Scientist: The target is the bacterial VirK protein, with this sequence: MIAKKLLIALSIAVPCVSAHAGPTIRLSGLTEVENALNQGASVSVAVDLSKCAPAGTTSTPGTTRGGLRINAYRITPDGTLSFADEHATVDASGQPIWQFIRYQVKPDQTVAFSTDLFALPSYNRLAPRISYACAIDQGIAFFVERH

The starting minibinder is: MTYSFDTVISLLAYYAKRNGKPAEDFEEVLRVIAELFAQGDDEIDEEDFKRIKEMLKEAEEEQ

The predicted pose of the binder on its target:
């Protein structure tokens, strides 16, 4: 007459990684990026300027690493995919700045990266436009979240 | 007639300074500026510039 009460807490391991999104898929060319965007998919961009070349009047190697999700974009008649990012931040000296970043993805898979920097709150320009020549999977990578 | 990105930002700077407003008070105008210049052209036409001016005047009048 000994009742053993064995309570087994069933722990079900989550079969997926803890992130709420499924695996990301890298898009290897402009056509794939355009197709994903035109179908309403969420496209993310990873940036590593150390893998790009200085362009225009820019002479210093890039060091910025970052990312964005494409919100608004345009495809121009020459087949260029264009999108932008802007944000308030601080520079290395702690000065508040406004940064405007433009991306132009060309049919030859090159990506023109440019940024314009302005002081806040005056909006005085701080430097000539900073430009880098990148390419898809060379400094700029595109990802779509699979559902 | 076309208007450069720097001209448009200078107009924004003028309104921000004379109203004593922090930059975030013009967030909607900045988003519109970013969208207009995202297409790779460094200039906008007079119709788009007029839109920016009207938005800045409306933001000023709500003070």
């Amino acid at each position: 007459m000994i009742a053993k009460k064995l309570l087994i807490a069933l722990s079900i391991a989550v079969p997926c990684v803890s992130a709420h999104a499924g695996p990301t898929i890298r898009l290897s060319g402009l056509t794939e990026v355009e197709n994903a965007l035109n179908q309403g998919a969420s496209v993310s961009v990873a940036v590593d300027l150390s893998k790009c070349a200085p362009a225009g009047t820019t002479s210093t190697p890039g060091t910025t690493r970052g990312g964005l999700r494409i919100n608004a974009y345009r495809i121009t008649p020459d087949g260029t995919l264009s999108f932008a990012d802007e944000h308030a931040t601080v520079d290395a000296s702690g000065q508040p700045i406004w940064q405007f970043i433009r991306y132009q993805v060309k049919p030859d898979q090159t990506v023109a990266f440019s940024t314009d920097l302005f002081a806040l709150p005056s909006y005085n320009r701080l430097a000539p436009r900073i430009s880098y020549a990148c390419a898809i999977d060379q400094g700029i990578a595109f990802f779509v979240e699979r559902h | 007639m076309t208007y450069s990105f720097d001209t448009v930002i200078s107009l924004l700077a003028y309104y921000a300074k004379r109203n004593g407003k922090p930059a975030e008070d013009f967030e909607e105008v900045l988003r519109v500026i970013a969208e207009l210049f995202a297409q790779g052209d460094d200039e906008i036409d007079e119709e788009d510039f007029k839109r920016i001016k009207e938005m800045l005047k409306e933001a000023e009048e709500e003070q």

All structures and binding outcomes here are computational estimates, and none has been measured.

The first trial is I9Y, in helix 1, where the binder's isoleucine rests against target W98 and F118. Can it be regarded as beneficial for engaging the target?

Colleague: No, it is predicted to be highly detrimental. The binder can no longer be placed reliably. Tyrosine may be too bulky or polar for this spot among the target's aromatic rings.

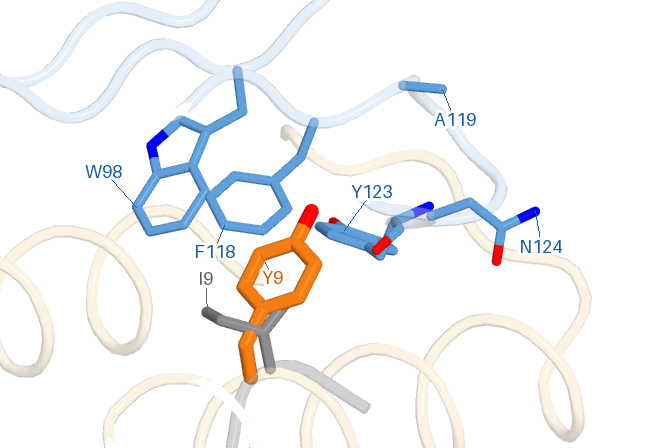
I9Y near target W98, F118 and Y123, with the old side chain gray, the new one orange and target residues blue. Each close-up shows one of several predicted models, with close polar atoms joined by dashes; only those that persist from model to model count as bonds in the text.

Scientist: Binder D6 forms a salt bridge with target R125. Relative to the running best, would D6P be expected to raise or lower binding?

Colleague: Lower it, most likely, and the bound arrangement becomes uncertain. Proline removes the negative charge and probably disturbs helix 1 too.

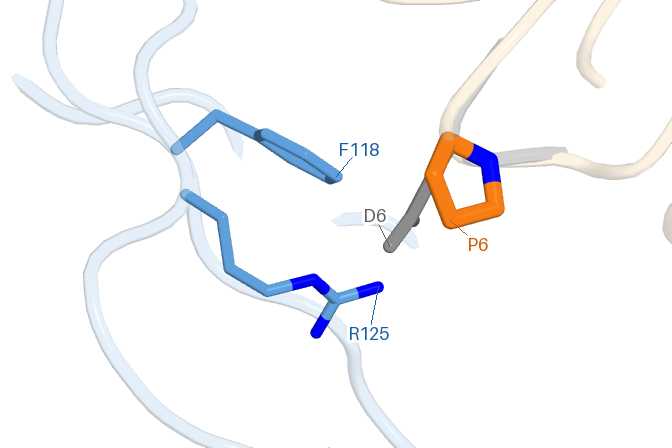
D6P laid onto the earlier pose, beside target F118 and R125.

Scientist: Back to binder I9, against target W98 and F118. Does binding survive I9L intact?

Colleague: Yes, predicted binding is about the same, so isoleucine stays. Leucine keeps both contacts and reaches target Y123, while binder E35 meets target A72. A similar aliphatic side chain apparently serves equally well.

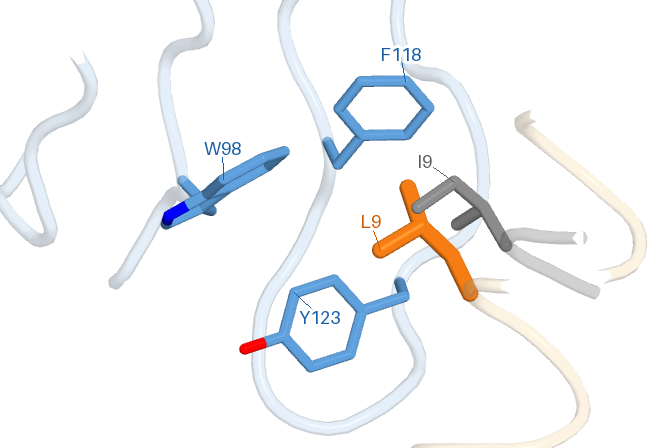
I9L among target W98, F118 and Y123.

Scientist: In helix 2, binder A23 lies against target L120 and Y123. I'd welcome your opinion on whether A23I pushes affinity up or down.

Colleague: Neither direction, the prediction suggests, so it isn't kept. Isoleucine holds Y123 but loses L120, and binder F37 gains a backbone hydrogen bond to target R102. These changes may offset each other.

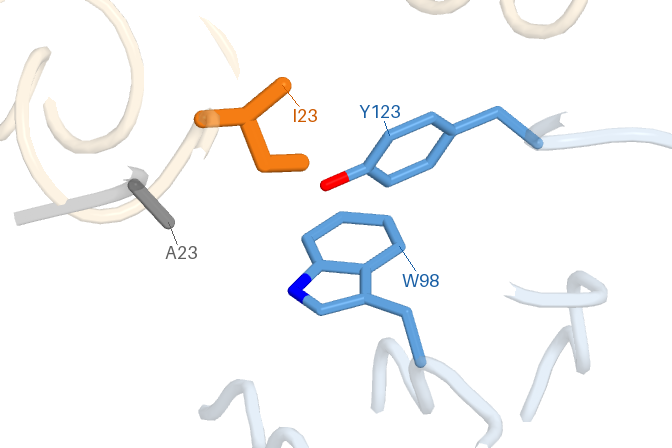
A23I near target W98 and Y123, with the old binder laid onto the new pose.

Scientist: Binder F5 contacts target W98, F100, D116 and F118; A23 meets target L120 and Y123; and A38 meets target F83 and A84. Evaluate F5W, A23Y and A38N together: better binder, worse binder, or equivalent?

Colleague: Worse binder, as modelled, with no dependable placement. All three side chains grow, so crowding is plausible, but no single substitution can be blamed.

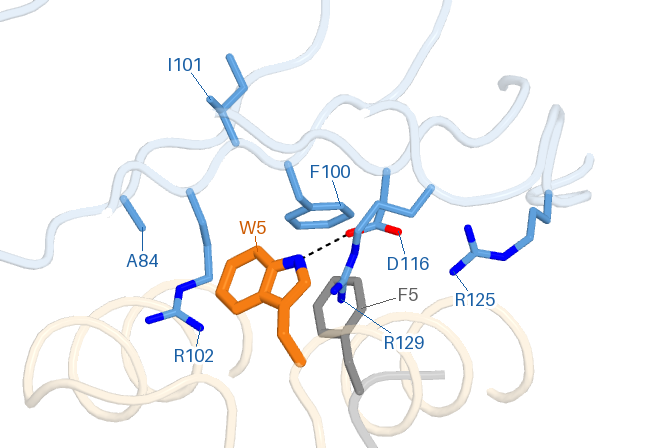
F5W with surrounding target residues, including F100, R102 and D116.

Scientist: G40, in the binder's loop, only grazes target S82 and Q104. What is your best estimate: does G40Y strengthen, weaken or preserve binding?

Colleague: Weakens, by this estimate. It is unclear how the variant would dock. Perhaps the loop cannot accommodate a large ring so near the target.

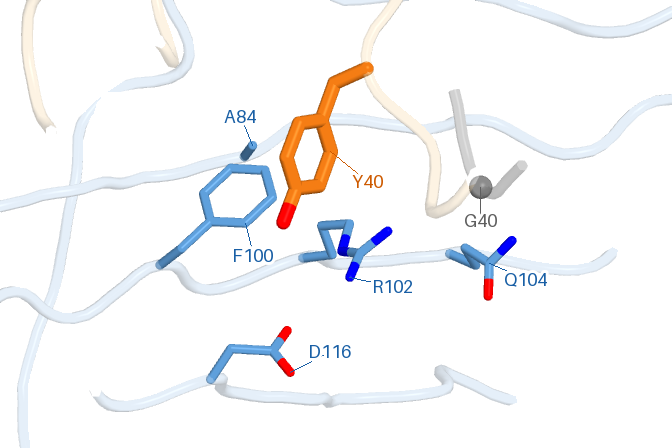
G40Y laid onto the earlier pose, near target F100, R102 and Q104.

Scientist: Binder L30, in helix 2, sits against target W98 and Y123. Can L30W be regarded as beneficial?

Colleague: No, it is predicted to be detrimental, and no convincing complex emerges. Tryptophan is hydrophobic too, but probably overfills the space leucine occupies beside those rings.

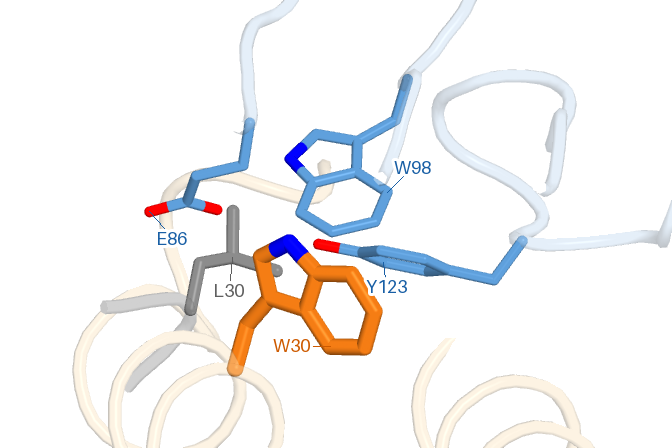
L30W beside target E86, W98 and Y123.

Scientist: I9G removes the binder side chain that touches target W98 and F118. Would you expect that to raise or lower binding?

Colleague: Lower it, according to the prediction, which leaves the binder's position unsettled. Glycine presumably leaves a hydrophobic gap and makes the helix less stable.

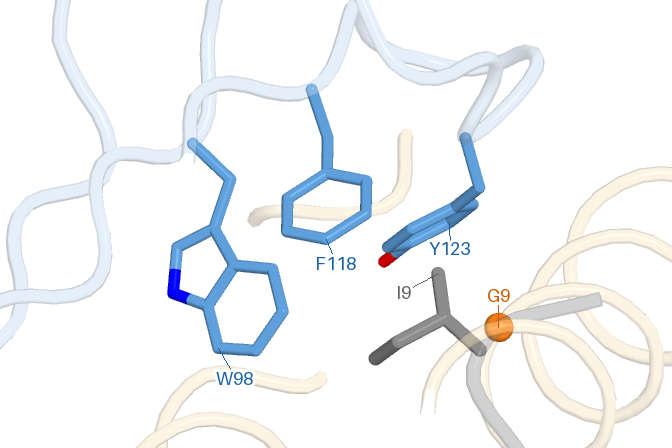
I9G beside target W98, F118 and Y123.

Scientist: At the end of helix 2, binder Q39 lies against target R74 and hydrogen-bonds to it, with a backbone hydrogen bond to target S82. Does binding survive Q39Y intact?

Colleague: Yes, and predicted binding improves greatly, making this the running best. The hydrogen bonds go, but tyrosine spreads across target A72, Y73, R74 and S82. Binder A23 gains contact with target P121 and a backbone hydrogen bond to Y123, and binder A34 reaches target W98. The ring's broad contact may be worth more than polar bonds that compete with water.

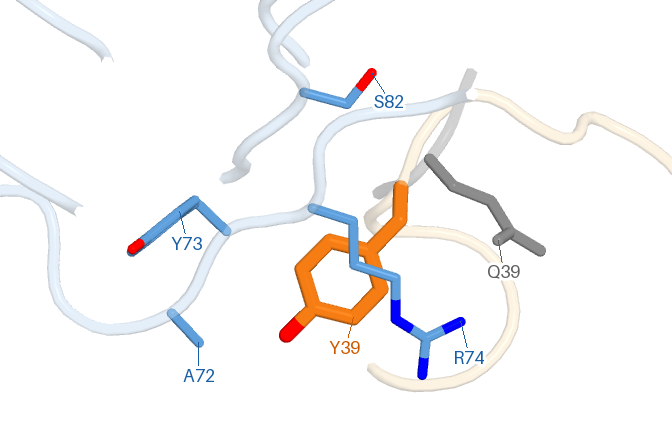
Q39Y with target A72, Y73, R74 and S82.

Scientist: With Y39 carried forward, does F5Y push affinity up or down? The binder's phenylalanine nestles among target W98, F100, D116 and F118.

Colleague: Sharply down, as computed, with no trustworthy bound structure. Only a hydroxyl is added, which suggests this largely aromatic site lacks room or a suitable partner for it.

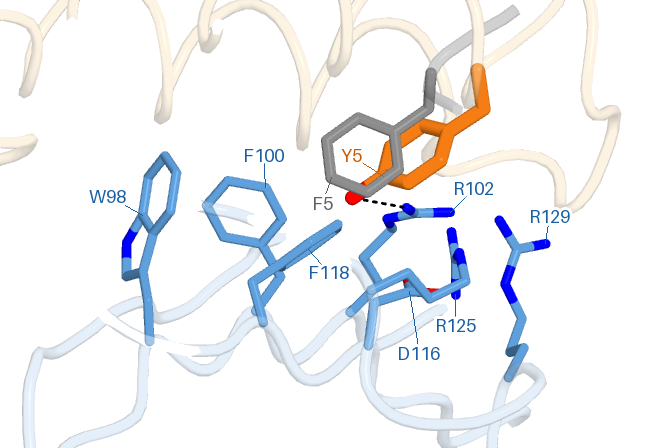
F5Y among target W98, F100, D116 and F118.

Scientist: Binder F37 contacts target F100 and makes a backbone hydrogen bond to R102. Binder A38 skims target F83, A84, F100 and R102, and binder D41 skims R102 too. Evaluate F37K, A38L and D41T together: better, worse, or equivalent?

Colleague: Much worse in the prediction, and the contacts can't be assigned. Placing lysine near hydrophobic F100 and positive R102 could be costly, though the other substitutions may contribute.

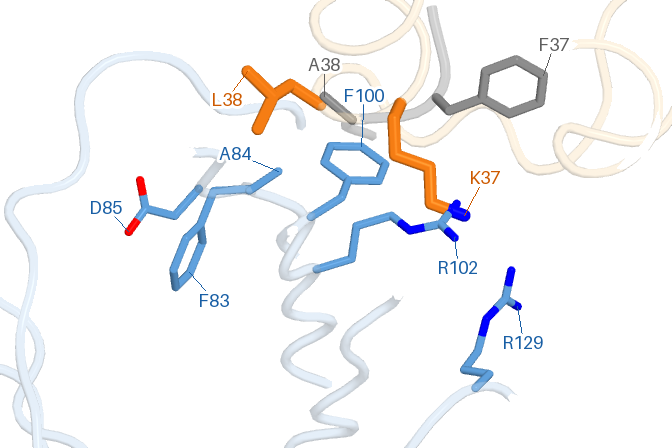
F37K and A38L laid onto the earlier pose, near target F83, A84, F100 and R102.

Scientist: Binder G40 still only brushes target S82 and Q104. Would you estimate that G40N strengthens, weakens or preserves binding?

Colleague: Strengthens, by this estimate, so N40 joins Y39 in the running best. Asparagine itself makes no persistent target contact. Binder I9 gains target F100 and Y123, binder A23 trades its links to target P121 and Y123 for W98, and binder A16 loses Y123. The contacts don't clearly explain the gain; asparagine may favor a useful loop shape.

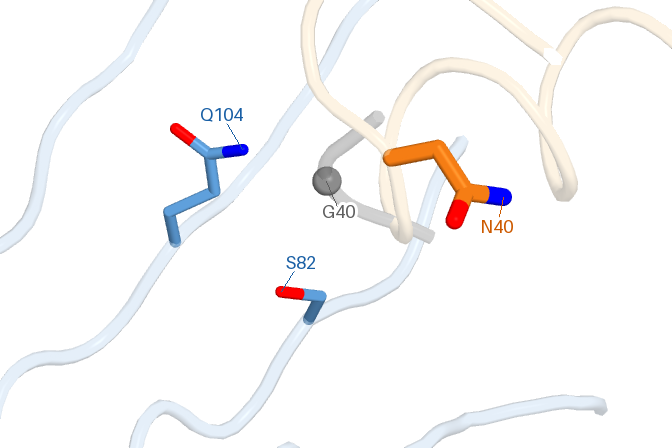
G40N near target S82 and Q104.

Scientist: Binder A23 now touches target W98 and L120. Can A23V be regarded as beneficial?

Colleague: No, it is predicted to be very detrimental. The binder sits differently, and valine has no lasting contact with the target. Size alone is a poor explanation, since the larger isoleucine was tolerated in the starting design. The intervening substitutions may have changed what fits here.

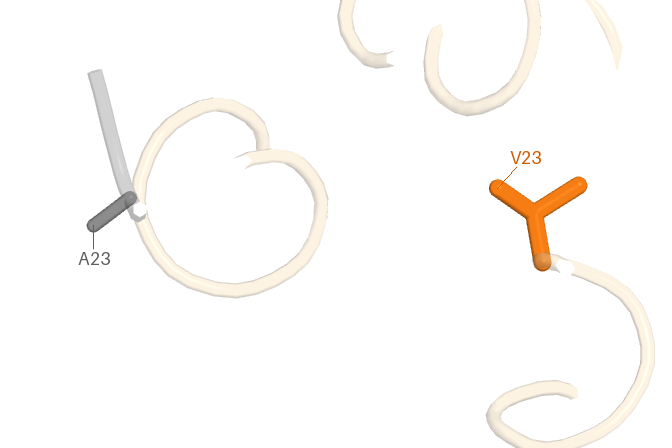
A23V with the old binder laid onto the new pose and no target residue close enough to draw.

Scientist: Binder D6 pairs with target R125, R31 touches target E86, and A34 touches target E86 and F100. Would D6E, R31E and A34N together raise or lower binding relative to the running best?

Colleague: They are expected to lower it considerably. E6 keeps the salt bridge, but E31 disengages and N34 makes only glancing contact. Binder I9 and L12 lose target Y123, binder A23 shifts from target L120 to Y123, and binder E24 meets target W98. Repulsion between E31 and target E86, or poorer packing at 34, could be responsible, but neither is isolated.

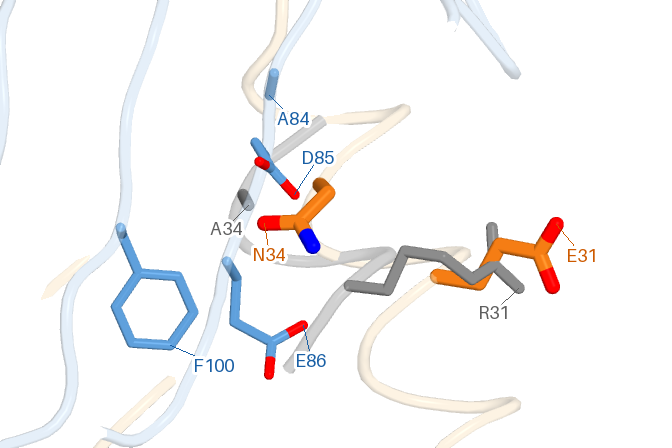
A34N and R31E near target A84, D85, E86 and F100.

Scientist: In helix 1, binder I9 contacts target F100, F118 and Y123, binder A13 contacts Y123 as well, and binder N19 has no regular target partner. Does binding survive I9M, A13G and N19T intact?

Colleague: Yes, and it is predicted to improve, so all three enter the running best. M9 keeps the same partners, G13 just grazes target S122 and Y123, and T19 remains unengaged. Binder A16 and L30 gain Y123, and binder D6 adds close contact with target R125. Flexible methionine and the smaller glycine might let the helices settle around Y123, but the credit can't be divided.

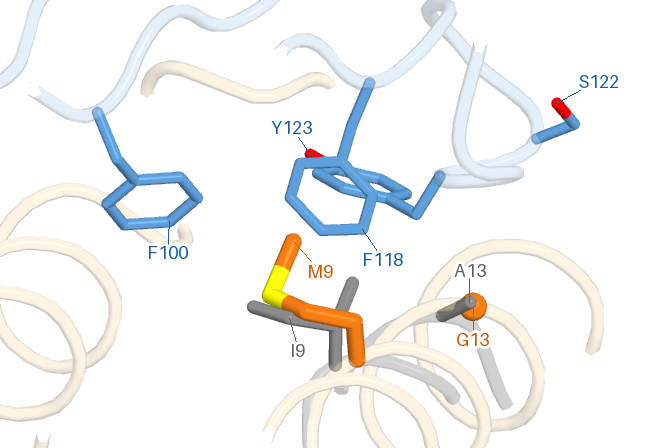
I9M and A13G with target F100, F118, S122 and Y123.

Scientist: Binder R31, in helix 2, leans on target E86. In your opinion, does R31Y push affinity up or down?

Colleague: Down, as modelled. Tyrosine hardly reaches E86. Among other shifts, binder M9 trades target F100 and Y123 for W98. Arginine's positive charge probably suits the acidic neighbor, although no salt bridge is predicted between them.

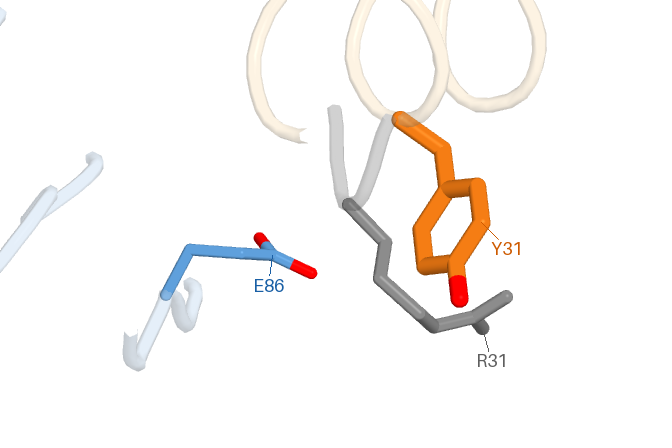
R31Y beside target E86.

Scientist: Binder F5 now rests on target F100, D116 and F118. Evaluate F5L: better binder, worse binder, or equivalent?

Colleague: A worse binder, by prediction. Leucine touches the same residues, but binder M9 and L30 lose target F100, while binder F37 gains it and contacts around target W98 rearrange. The smaller, nonaromatic side chain probably fills the site less well.

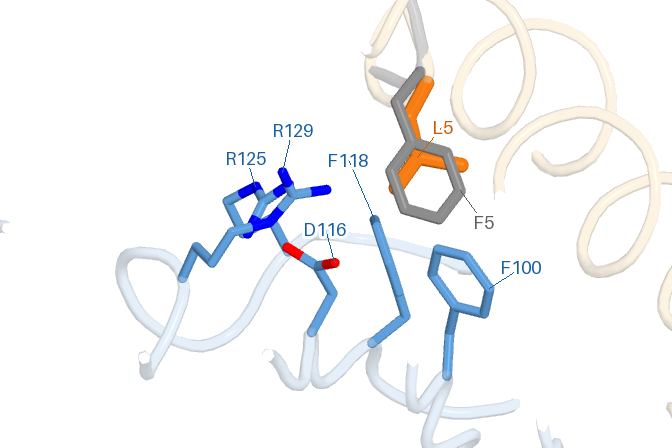
F5L with nearby target residues, including F100, D116 and F118.

Scientist: D42, in the binder's loop, forms salt bridges with target R102 and R129. What is your best estimate for D42Y: is binding strengthened, weakened or preserved?

Colleague: Greatly weakened, by this estimate. Both bridges vanish, and tyrosine only brushes target R74. Binder F5, M9 and A34 gain target W98, while other contacts are lost. A negative charge between the two arginines seems to be an important anchor.

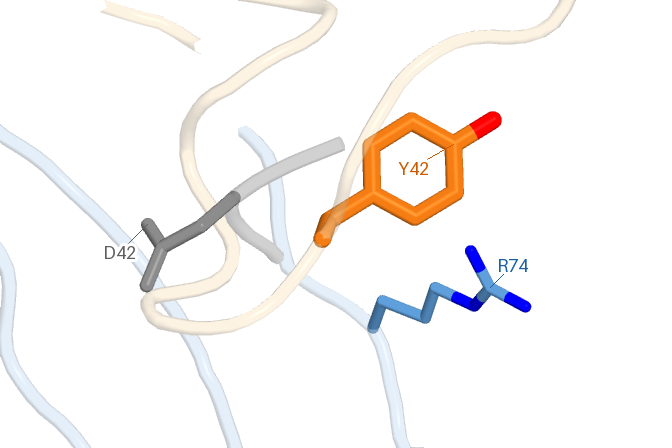
D42Y near target R74, with the old binder laid onto the new pose.

Scientist: Binder M9 contacts target F100, F118 and Y123, and binder F26 lightly touches Y123. Binder A38 lies against target R102, with backbone hydrogen bonds to target S82 and Q104. Can M9D, F26E and A38H together be regarded as beneficial?

Colleague: No, they are predicted to be severely detrimental, with no reliable docking. Charges beside the aromatic patch are probably costly to bury, and histidine may crowd position 38, but their effects can't be separated.

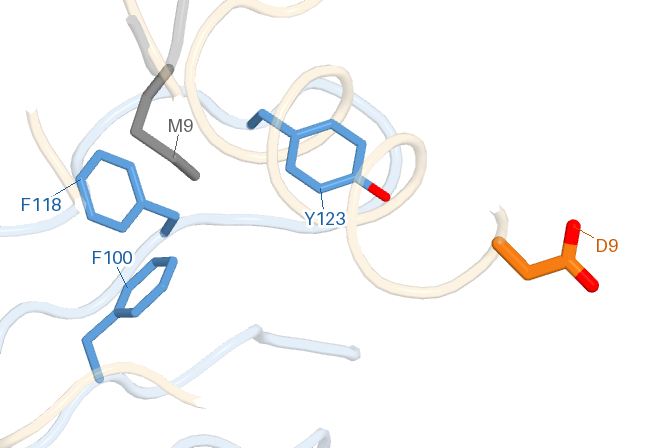
M9D laid onto the earlier pose, among target F100, F118 and Y123.

Scientist: Which design is best overall?

Colleague: The one carrying I9M, A13G, N19T, Q39Y and G40N. Its interface is confidently modelled, and it is predicted to bind far better than the start. Its sequence is: MTYSFDTVMSLLGYYAKRTGKPAEDFEEVLRVIAELFAYNDDEIDEEDFKRIKEMLKEAEEEQ

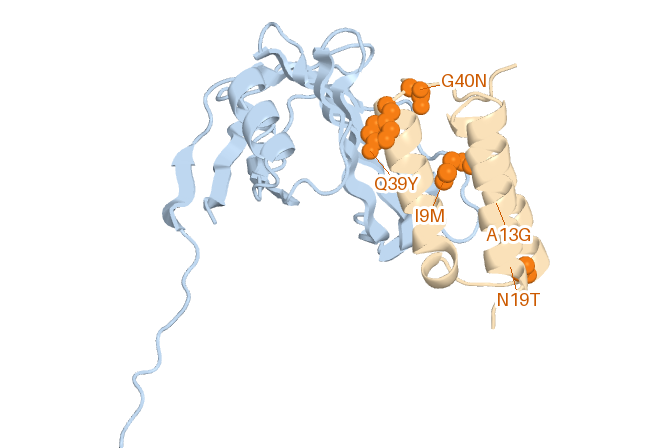
The final complex, with the target pale blue, the binder pale orange and side chains that differ from the start as orange spheres.

Scientist: So what does this target want from a binder?

Colleague: The predictions favor closely fitted hydrophobic side chains over target W98, F100, F118 and Y123. On the binder, that means phenylalanine at 5 rather than tyrosine or leucine, and leucine at 30 rather than tryptophan. Position 9 suits a medium-sized nonpolar residue: isoleucine, leucine or methionine, the last seen only alongside other substitutions. Alanine is the safest choice at 23, and also at 34 and 38, though the evidence for those two comes from combined trials.

Around that patch, they favor complementary charges: binder D42 for target R102 and R129, binder D6 for target R125, and binder R31 near target E86. They strongly favor tyrosine at 39, lying across target Y73, R74 and S82, and prefer asparagine at 40, probably for an indirect reason.

They argue against oversized rings at binder positions 9, 30 and 40, glycine at 9, proline at 6, losing the charge at 42 and, more tentatively, new charges facing the target's aromatic patch.